# Binder edits against a YprB ribonuclease H-like protein

The target is a bacterial YprB ribonuclease H-like domain-containing protein.

Target sequence: MLERTFLHIPGVGATTERSLWQQGCENWDHLLADADRFTYGAVERDVMYEVIRRSRSALSEGRAAFFRYGLGMRESWRAFPEFRHRCVYLDIETDGGQTGASITTIGLYDGSEYTCLVKGKDLDRFPEIISRYGYIVTFFGAGFDIPMIQKRFKGLMLDQLHLDLCPTLRRLGYRGGLKKIERQLGIARGADTDGLDGLDAIRLWRRYTTLGDDGALDTLVAYNREDVVNMERLAEIAYDGLRTQTLLA

Starting binder sequence: DQAIDEQLIEFMEIMLELLEDNFHGHEEEIAALKAEYDAQAPDPDVSVAELKETHAKVFNLLAKDLK

In silico complex, binder last:
Amino acid sequence: MLERTFLHIPGVGATTERSLWQQGCENWDHLLADADRFTYGAVERDVMYEVIRRSRSALSEGRAAFFRYGLGMRESWRAFPEFRHRCVYLDIETDGGQTGASITTIGLYDGSEYTCLVKGKDLDRFPEIISRYGYIVTFFGAGFDIPMIQKRFKGLMLDQLHLDLCPTLRRLGYRGGLKKIERQLGIARGADTDGLDGLDAIRLWRRYTTLGDDGALDTLVAYNREDVVNMERLAEIAYDGLRTQTLLA
Amino acid sequence: DQAIDEQLIEFMEIMLELLEDNFHGHEEEIAALKAEYDAQAPDPDVSVAELKETHAKVFNLLAKDLK
């Protein structure tokens, strides 16, 4: 989808982008070959060429921040296949508080390996670890996880592409919490974490910190792991659904 | 004449839906916050500060109840 995208050009919106496709300008190569064959509103030809040449260069060099700012949060899904090899699925747990100190765990899944950063152990490794990725997938992370992380790590720049599955799946008609959407889509959870919620995560953390219950921490980590692993399948569904909706509109 | 942040409205509506779908033992508090928001959203005189205050209350409940 990314190389079919023109709406990141200043003055080109979704209507102009669709018009370009209908005129036979299907991708960046078609525009770069001869932009004068097409109409694209009041945008100057040299702006069209400059932005698309920069886009091709940015993609070749893996510059995720270029696309983060050009696409915005709403359209970051378009780059998911091209940046999937540098993608991390991210989910936090909290003690129920609203400060940066309230983060108890940060789960990170890259499609192969799961890492769980734990308060009082290795949570401070997060800035270095997250800098390795160009693409972040969350469930309502824009409204919860990212604000909480920024409170914990003041001054941390998070300029990765960001697919927030919550508002994204709503565009496809899938509403509600992660577990509700998983049931709608037939995505199973493991028996050990089935029926857990945020209050259970808070209680498990309390048992770990007050009673030294290492089994409670293990359960909390398993809860977090299942959320981030399931986000990979949800991201595939969201991308495929939005691509189909966008191309058929 | 402060513009209402469209993201603030979108995130508020998402959070209220998440709370309504998964609430246990908070039904009255969720209903009160939804009523508070519903009264503010159509009011052209509501301030960004009032909406942010309601947003903080909803965020606090969400942090305690679910993700």

All structures and binding effects described here are computed rather than measured.

## Design 1: Phe11Tyr + Glu17Ser

How is Phe11Tyr + Glu17Ser expected to bind relative to the starting binder?

Prediction: Binding is likely to be greatly impaired. In the binder's first helix, Phe11 originally rests against target Phe140, Ala142 and Gly143, while Glu17 forms salt bridges with target Arg170 and Arg175. The variant cannot be placed reliably on the target. Tyrosine may push a hydroxyl into a snug nonpolar site, and serine gives up the charge, but these effects are not separated. The starting binder remains the current lead.

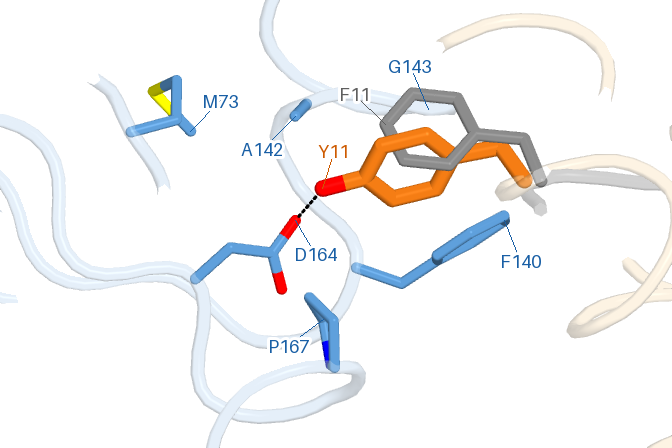
Phe11Tyr near target Phe140, Ala142 and Gly143, with the old side chain gray, the new one orange and target residues blue. In every panel, a dashed line is a polar contact in that particular model; the discussion ignores those that don't recur across predictions.

## Design 2: Leu62Tyr

If the binder carries Leu62Tyr, does its binding get stronger?

Prediction: Yes, modelled binding gets much stronger. Leu62, in the binder's third helix, contacts target Phe140, whereas tyrosine reaches Phe144 as well. A broad aromatic ring plausibly suits these phenylalanines, outweighing the contacts lost between binder Ile14 and target Pro167 and between binder Leu18 and target Phe140. This design becomes the current lead.

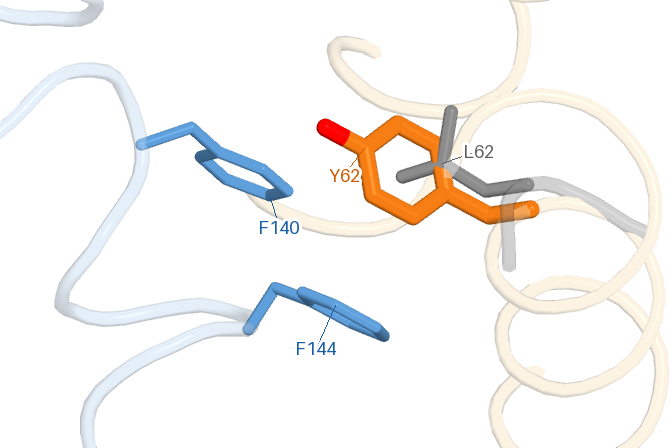
Leu62Tyr with target Phe140 and Phe144.

## Design 3: Tyr62Asn

Is Tyr62Asn a neutral change as far as binding goes?

Prediction: No, it is predicted to be highly detrimental. Without the ring that lies against target Phe140 and Phe144, the binder has no dependable bound arrangement. Asparagine is probably too short and polar for a patch that accepts leucine and prefers tyrosine. The current lead keeps Tyr62.

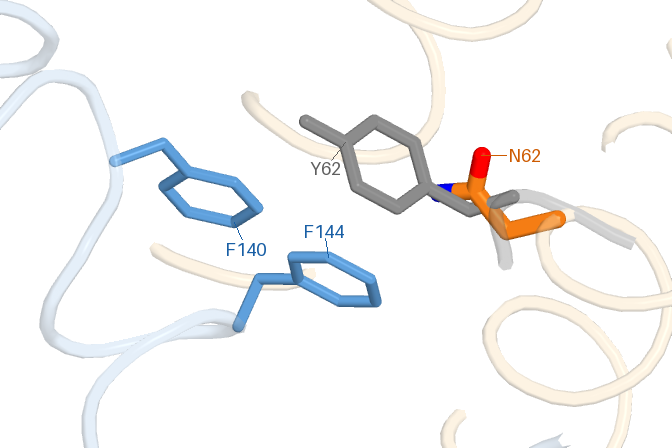
Tyr62Asn beside target Phe140 and Phe144.

## Design 4: Leu18Gln

Would you keep the Leu18Gln variant or drop it?

Prediction: Keep it; computed binding improves. In the current lead, first-helix Leu18 touches only target Gly176, while glutamine lies along both Gly176 and Gly177. Glycines leave this loop's polar backbone accessible, which may suit a slender amide better than a branched hydrocarbon, although no hydrogen bond is evident. Gln18 is carried forward.

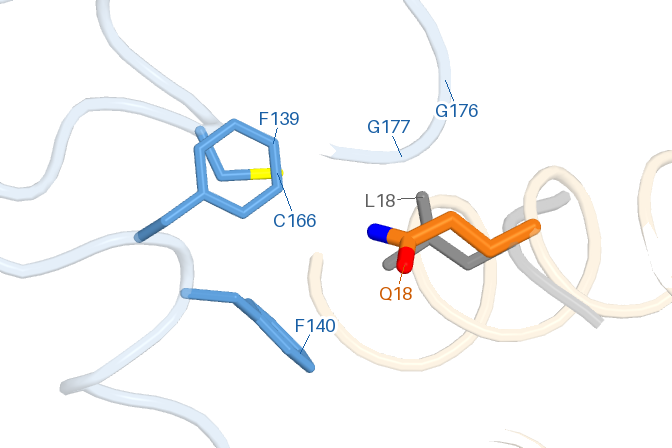
Leu18Gln near target Phe140, Gly176 and Gly177.

## Design 5: Ile14Tyr + Gln18Met

What is the expected binding outcome of Ile14Tyr + Gln18Met?

Prediction: Probably much diminished binding. Ile14, in the binder's first helix, nestles among target Phe140, Cys166 and Arg170, and binder Gln18 meets the target's glycine loop. The variant's position on the target is uncertain. Tyrosine may be too bulky for the site, and methionine lacks glutamine's amide, but neither edit can be blamed individually. Both are dropped.

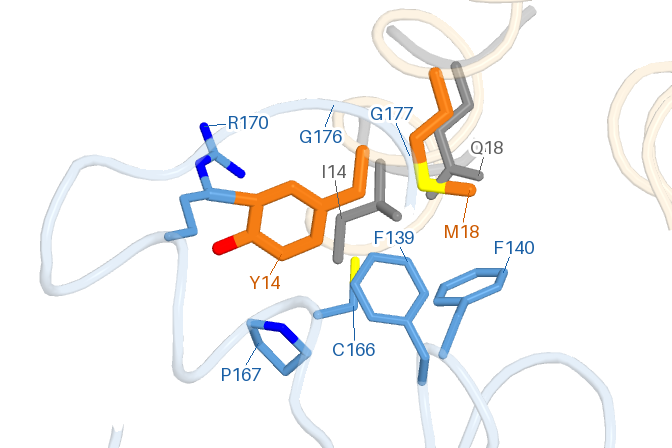
Ile14Tyr + Gln18Met among target Phe140, Cys166, Arg170, Gly176 and Gly177.

## Design 6: Glu17Gln

How is Glu17Gln expected to bind relative to the current lead?

Prediction: Binding is likely to be severely impaired. Binder Glu17 pairs with Arg170 in a target helix and Arg175 in a target loop, and with glutamine no convincing complex emerges. Because glutamine has nearly the same size and shape as glutamate, the negative charge appears to be what matters. Glu17 stays.

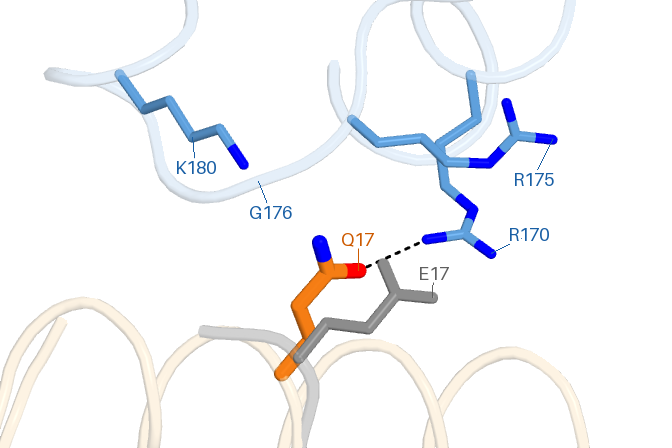
Glu17Gln with target Arg170, Arg175, Gly176 and Lys180.

## Design 7: Glu17Arg + Gln18Ile

If the binder carries Glu17Arg + Gln18Ile, does it hold the target more tightly?

Prediction: No, binding is expected to weaken sharply. The edits replace the binder's partners for target Arg170, Arg175, Gly176 and Gly177, and no new contacts can be assigned with confidence. Arginine at binder position 17 would face like charges, and isoleucine would offer the loop no polar group. Design 6 suggests that losing the acid could suffice, leaving isoleucine's share unknown. Neither edit is kept.

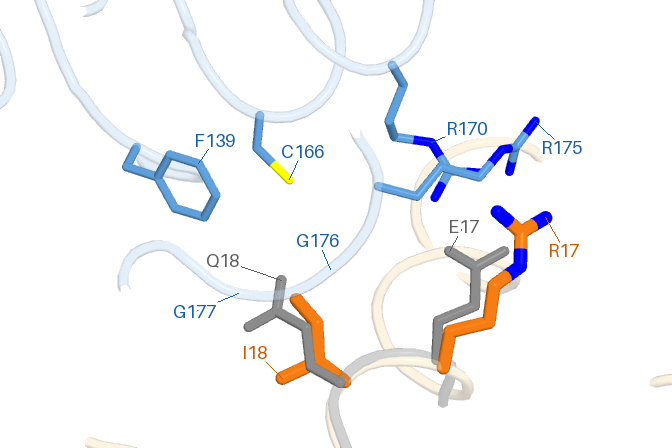
Glu17Arg + Gln18Ile laid onto the earlier design's pose, near target Arg170, Arg175, Gly176 and Gly177.

## Design 8: Glu13Tyr

Is Glu13Tyr neutral for binding?

Prediction: No, its computed effect is strongly detrimental. In the current lead, first-helix Glu13 forms a salt bridge with target Arg170, whereas tyrosine finds no lasting partner. The binder's terminal Lys67 also loses its hydrogen bond to the backbone of target Ile92. That arginine seems to favor an acid here even with binder Glu17 present. Glu13 is retained.

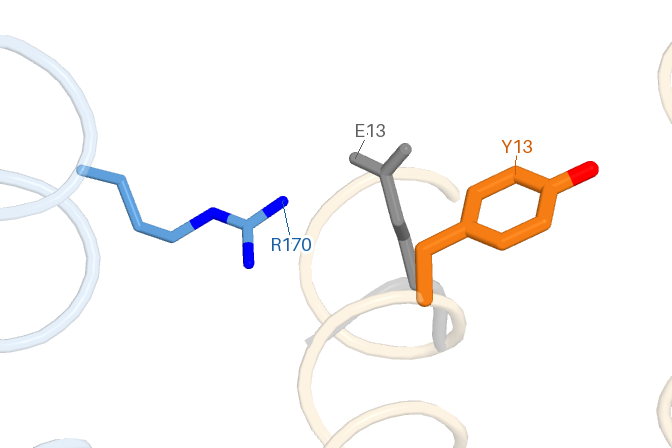
Glu13Tyr beside target Arg170.

## Design 9: Asp65Ile

Would you keep or drop Asp65Ile?

Prediction: Either way; predicted binding hardly shifts. Asp65, in the binder's third helix, only grazes target Leu199, while isoleucine packs against it. The nonpolar pairing is chemically reasonable, but perhaps too peripheral to matter. The current lead is unchanged.

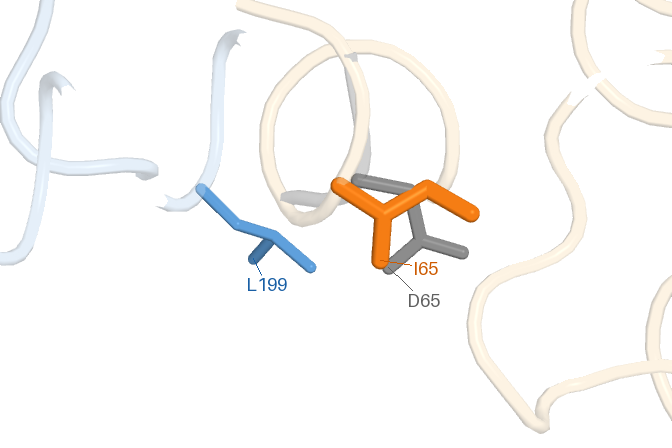
Asp65Ile beside target Leu199.

## Design 10: Phe23Pro + Asn60Ala + Leu66Ile

What binding outcome is expected from Phe23Pro + Asn60Ala + Leu66Ile?

Prediction: Probably improved binding. Binder loop position 23 has no persistent target contact before or after. In the third helix, Ala60 only brushes target Gln98, against which Asn60 rests, and position 66 skims target Gly198 with either side chain. Elsewhere, binder Glu13 gains a salt bridge to target Arg175, while the backbone of binder Lys67 loses its hydrogen bonding to target Thr94.

These contacts do not clearly explain the gain. Proline might stiffen the loop and alanine might stabilize the helix, but no edit is tested alone. All three enter the current lead.

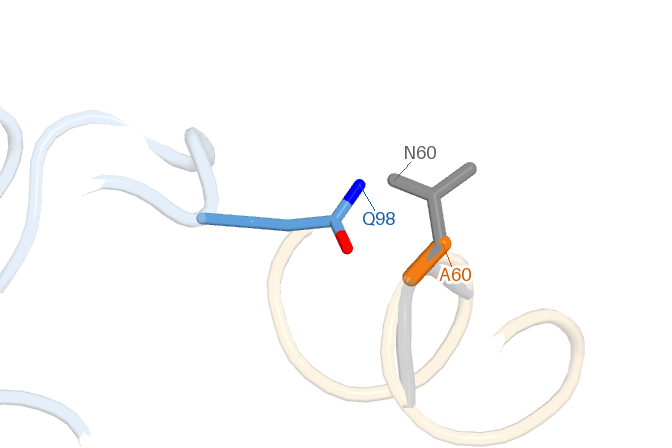
Asn60Ala beside target Gln98.

## Design 11: Asp65Leu

How should binding with Asp65Leu compare with that of the current lead?

Prediction: It is likely to be comparable. Leucine, like aspartate, makes only glancing contact with target Leu199. Binder Lys67 gains packing against target Ile92, and binder Glu13 loses its bridge to target Arg175. As with isoleucine, a nonpolar side chain here brings no clear benefit by itself. The current lead stands.

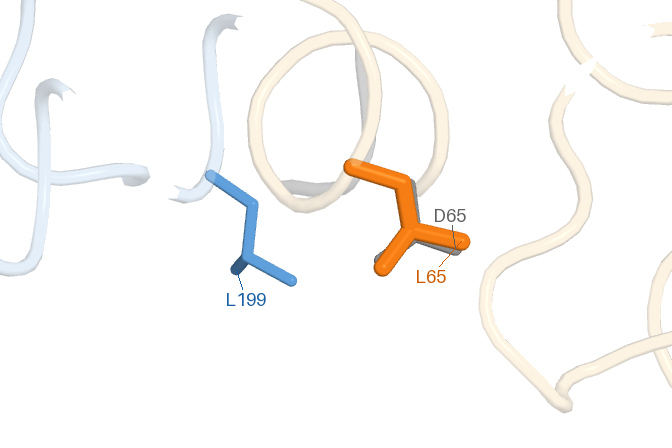
Asp65Leu with target Leu199.

## Design 12: Ala63Arg

If the binder carries Ala63Arg, does binding strengthen?

Prediction: No, modelled binding weakens instead. Ala63, in the binder's third helix, sits against target Phe144. Arginine keeps that contact, extends along target loop residues Gly96, Gly97 and Gln98, and hydrogen bonds to the glycines' backbone. However, binder Phe59 loses target Gln98 and Met148, and binder Glu13 loses target Arg175. The long side chain may win its contacts by disturbing more useful ones. Ala63 stays.

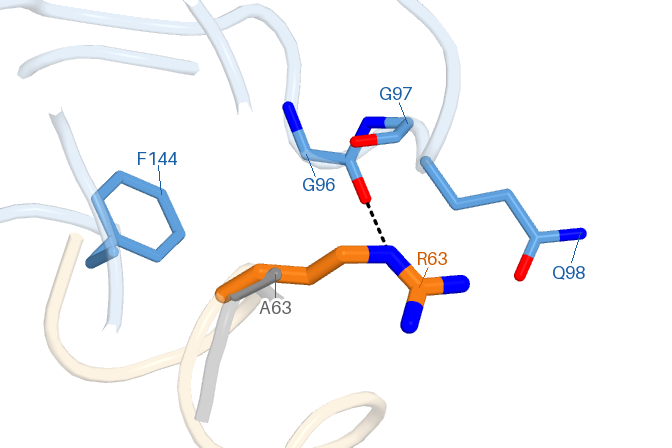
Ala63Arg with target Gly96, Gly97, Gln98 and Phe144.

## Design 13: Phe11Val + Ala63Val

Is Phe11Val + Ala63Val a neutral change for binding?

Prediction: No, it is expected to be detrimental. Binder Val11 still touches target Phe140 and Gly143 but no longer reaches Ala142. Binder Val63 adds target Gly96 to the existing Phe144 contact. Salt bridges disappear between binder Glu13 and target Arg170 and Arg175, and between binder Lys67 and target Asp145. Shrinking one side chain while enlarging another may shift how the helices sit, though either edit could dominate. Both are dropped.

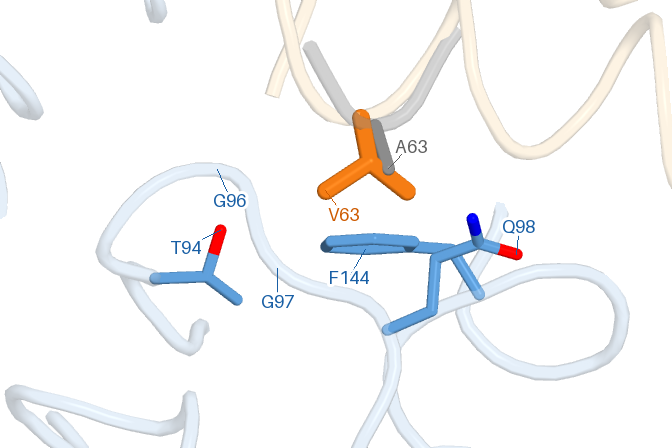
Ala63Val near target Gly96, Gln98 and Phe144.

## Design 14: Lys52Arg

Would you keep the Lys52Arg variant or let it go?

Prediction: Either way; computed binding stays about the same. Neither side chain makes a sustained target contact from this position in the binder's third helix, and the positive charge is preserved, so the interface presumably feels little difference. The current lead retains Lys52.

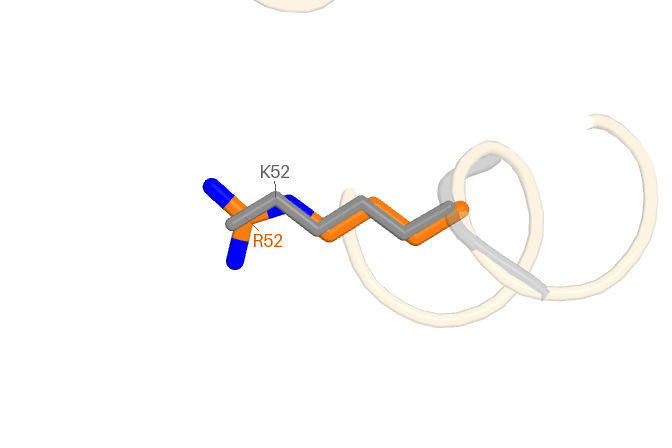
Lys52Arg, with no target residue close enough to be drawn.

## Design 15: Asp5Lys + Asp65Leu

What is the expected effect of Asp5Lys + Asp65Leu on binding?

Prediction: Probably improved binding. Position 5, in the binder's first helix, has no stable target contact with either residue, and position 65 still only grazes target Leu199. As in Design 11, binder Lys67 gains packing against target Ile92, and binder Glu13 loses target Arg175.

Since Asp65Leu alone is about neutral on the same lead, the gain points to Asp5Lys, by itself or in combination. The contacts do not explain it, though the altered overall charge might contribute. Both edits are kept.

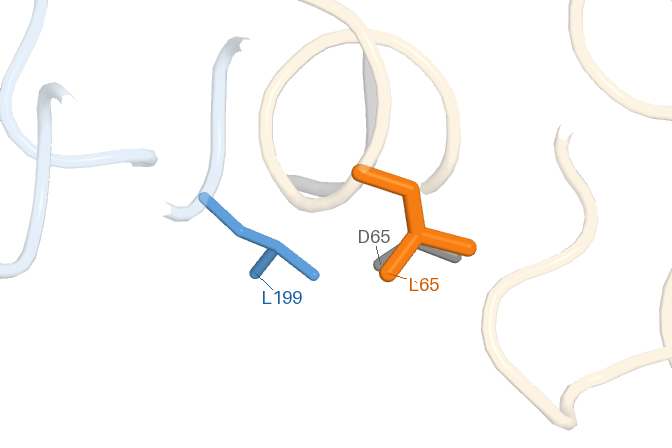
Asp65Leu next to target Leu199.

## What the predictions favor

Design 15 is the best overall, with far better predicted binding than the starting binder. It carries Asp5Lys + Leu18Gln + Phe23Pro + Asn60Ala + Leu62Tyr + Asp65Leu + Leu66Ile, and its interface is modelled with confidence.

Final binder sequence: DQAIKEQLIEFMEIMLEQLEDNPHGHEEEIAALKAEYDAQAPDPDVSVAELKETHAKVFALYAKLIK

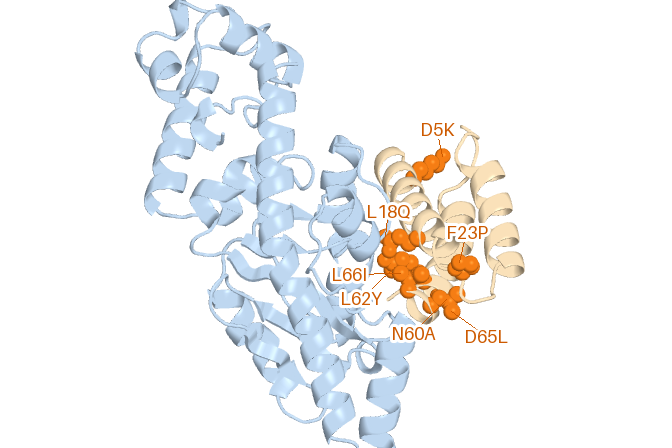
The whole final complex, with the target pale blue, the binder pale orange and side chains that differ from the start as orange spheres.

The predictions favor aromatic and nonpolar side chains around target Phe140 and Phe144. Binder Phe11, Ile14 and Met15 cover the former, Phe59 and Ala63 cover the latter, and Tyr62 spans both. Position 62 does best with tyrosine among the residues tried, while position 63 appears to need a small side chain.

Around this core, they favor complementary charges: binder Glu13 and Glu17 at target Arg170, with Glu17 also reaching target Arg175. Binder Asp21 pairs with target Lys180, and binder Lys67 with target Asp91 and Asp145, though neither position is varied. Glutamine is preferred to leucine at binder position 18, beside the target's glycine loop. Hydrogen bonds also link binder His24 to target Asp197 and the backbone of binder Ile66 to that of target Gly198. Binder positions 52 and 65 tolerate the edits tried.

The predictions argue against removing the binder's acids at 13 or 17, placing a short polar residue at 62, or crowding 63. Replacing binder Phe11 or enlarging Ile14 also looks unfavorable, although that evidence comes only from combined edits.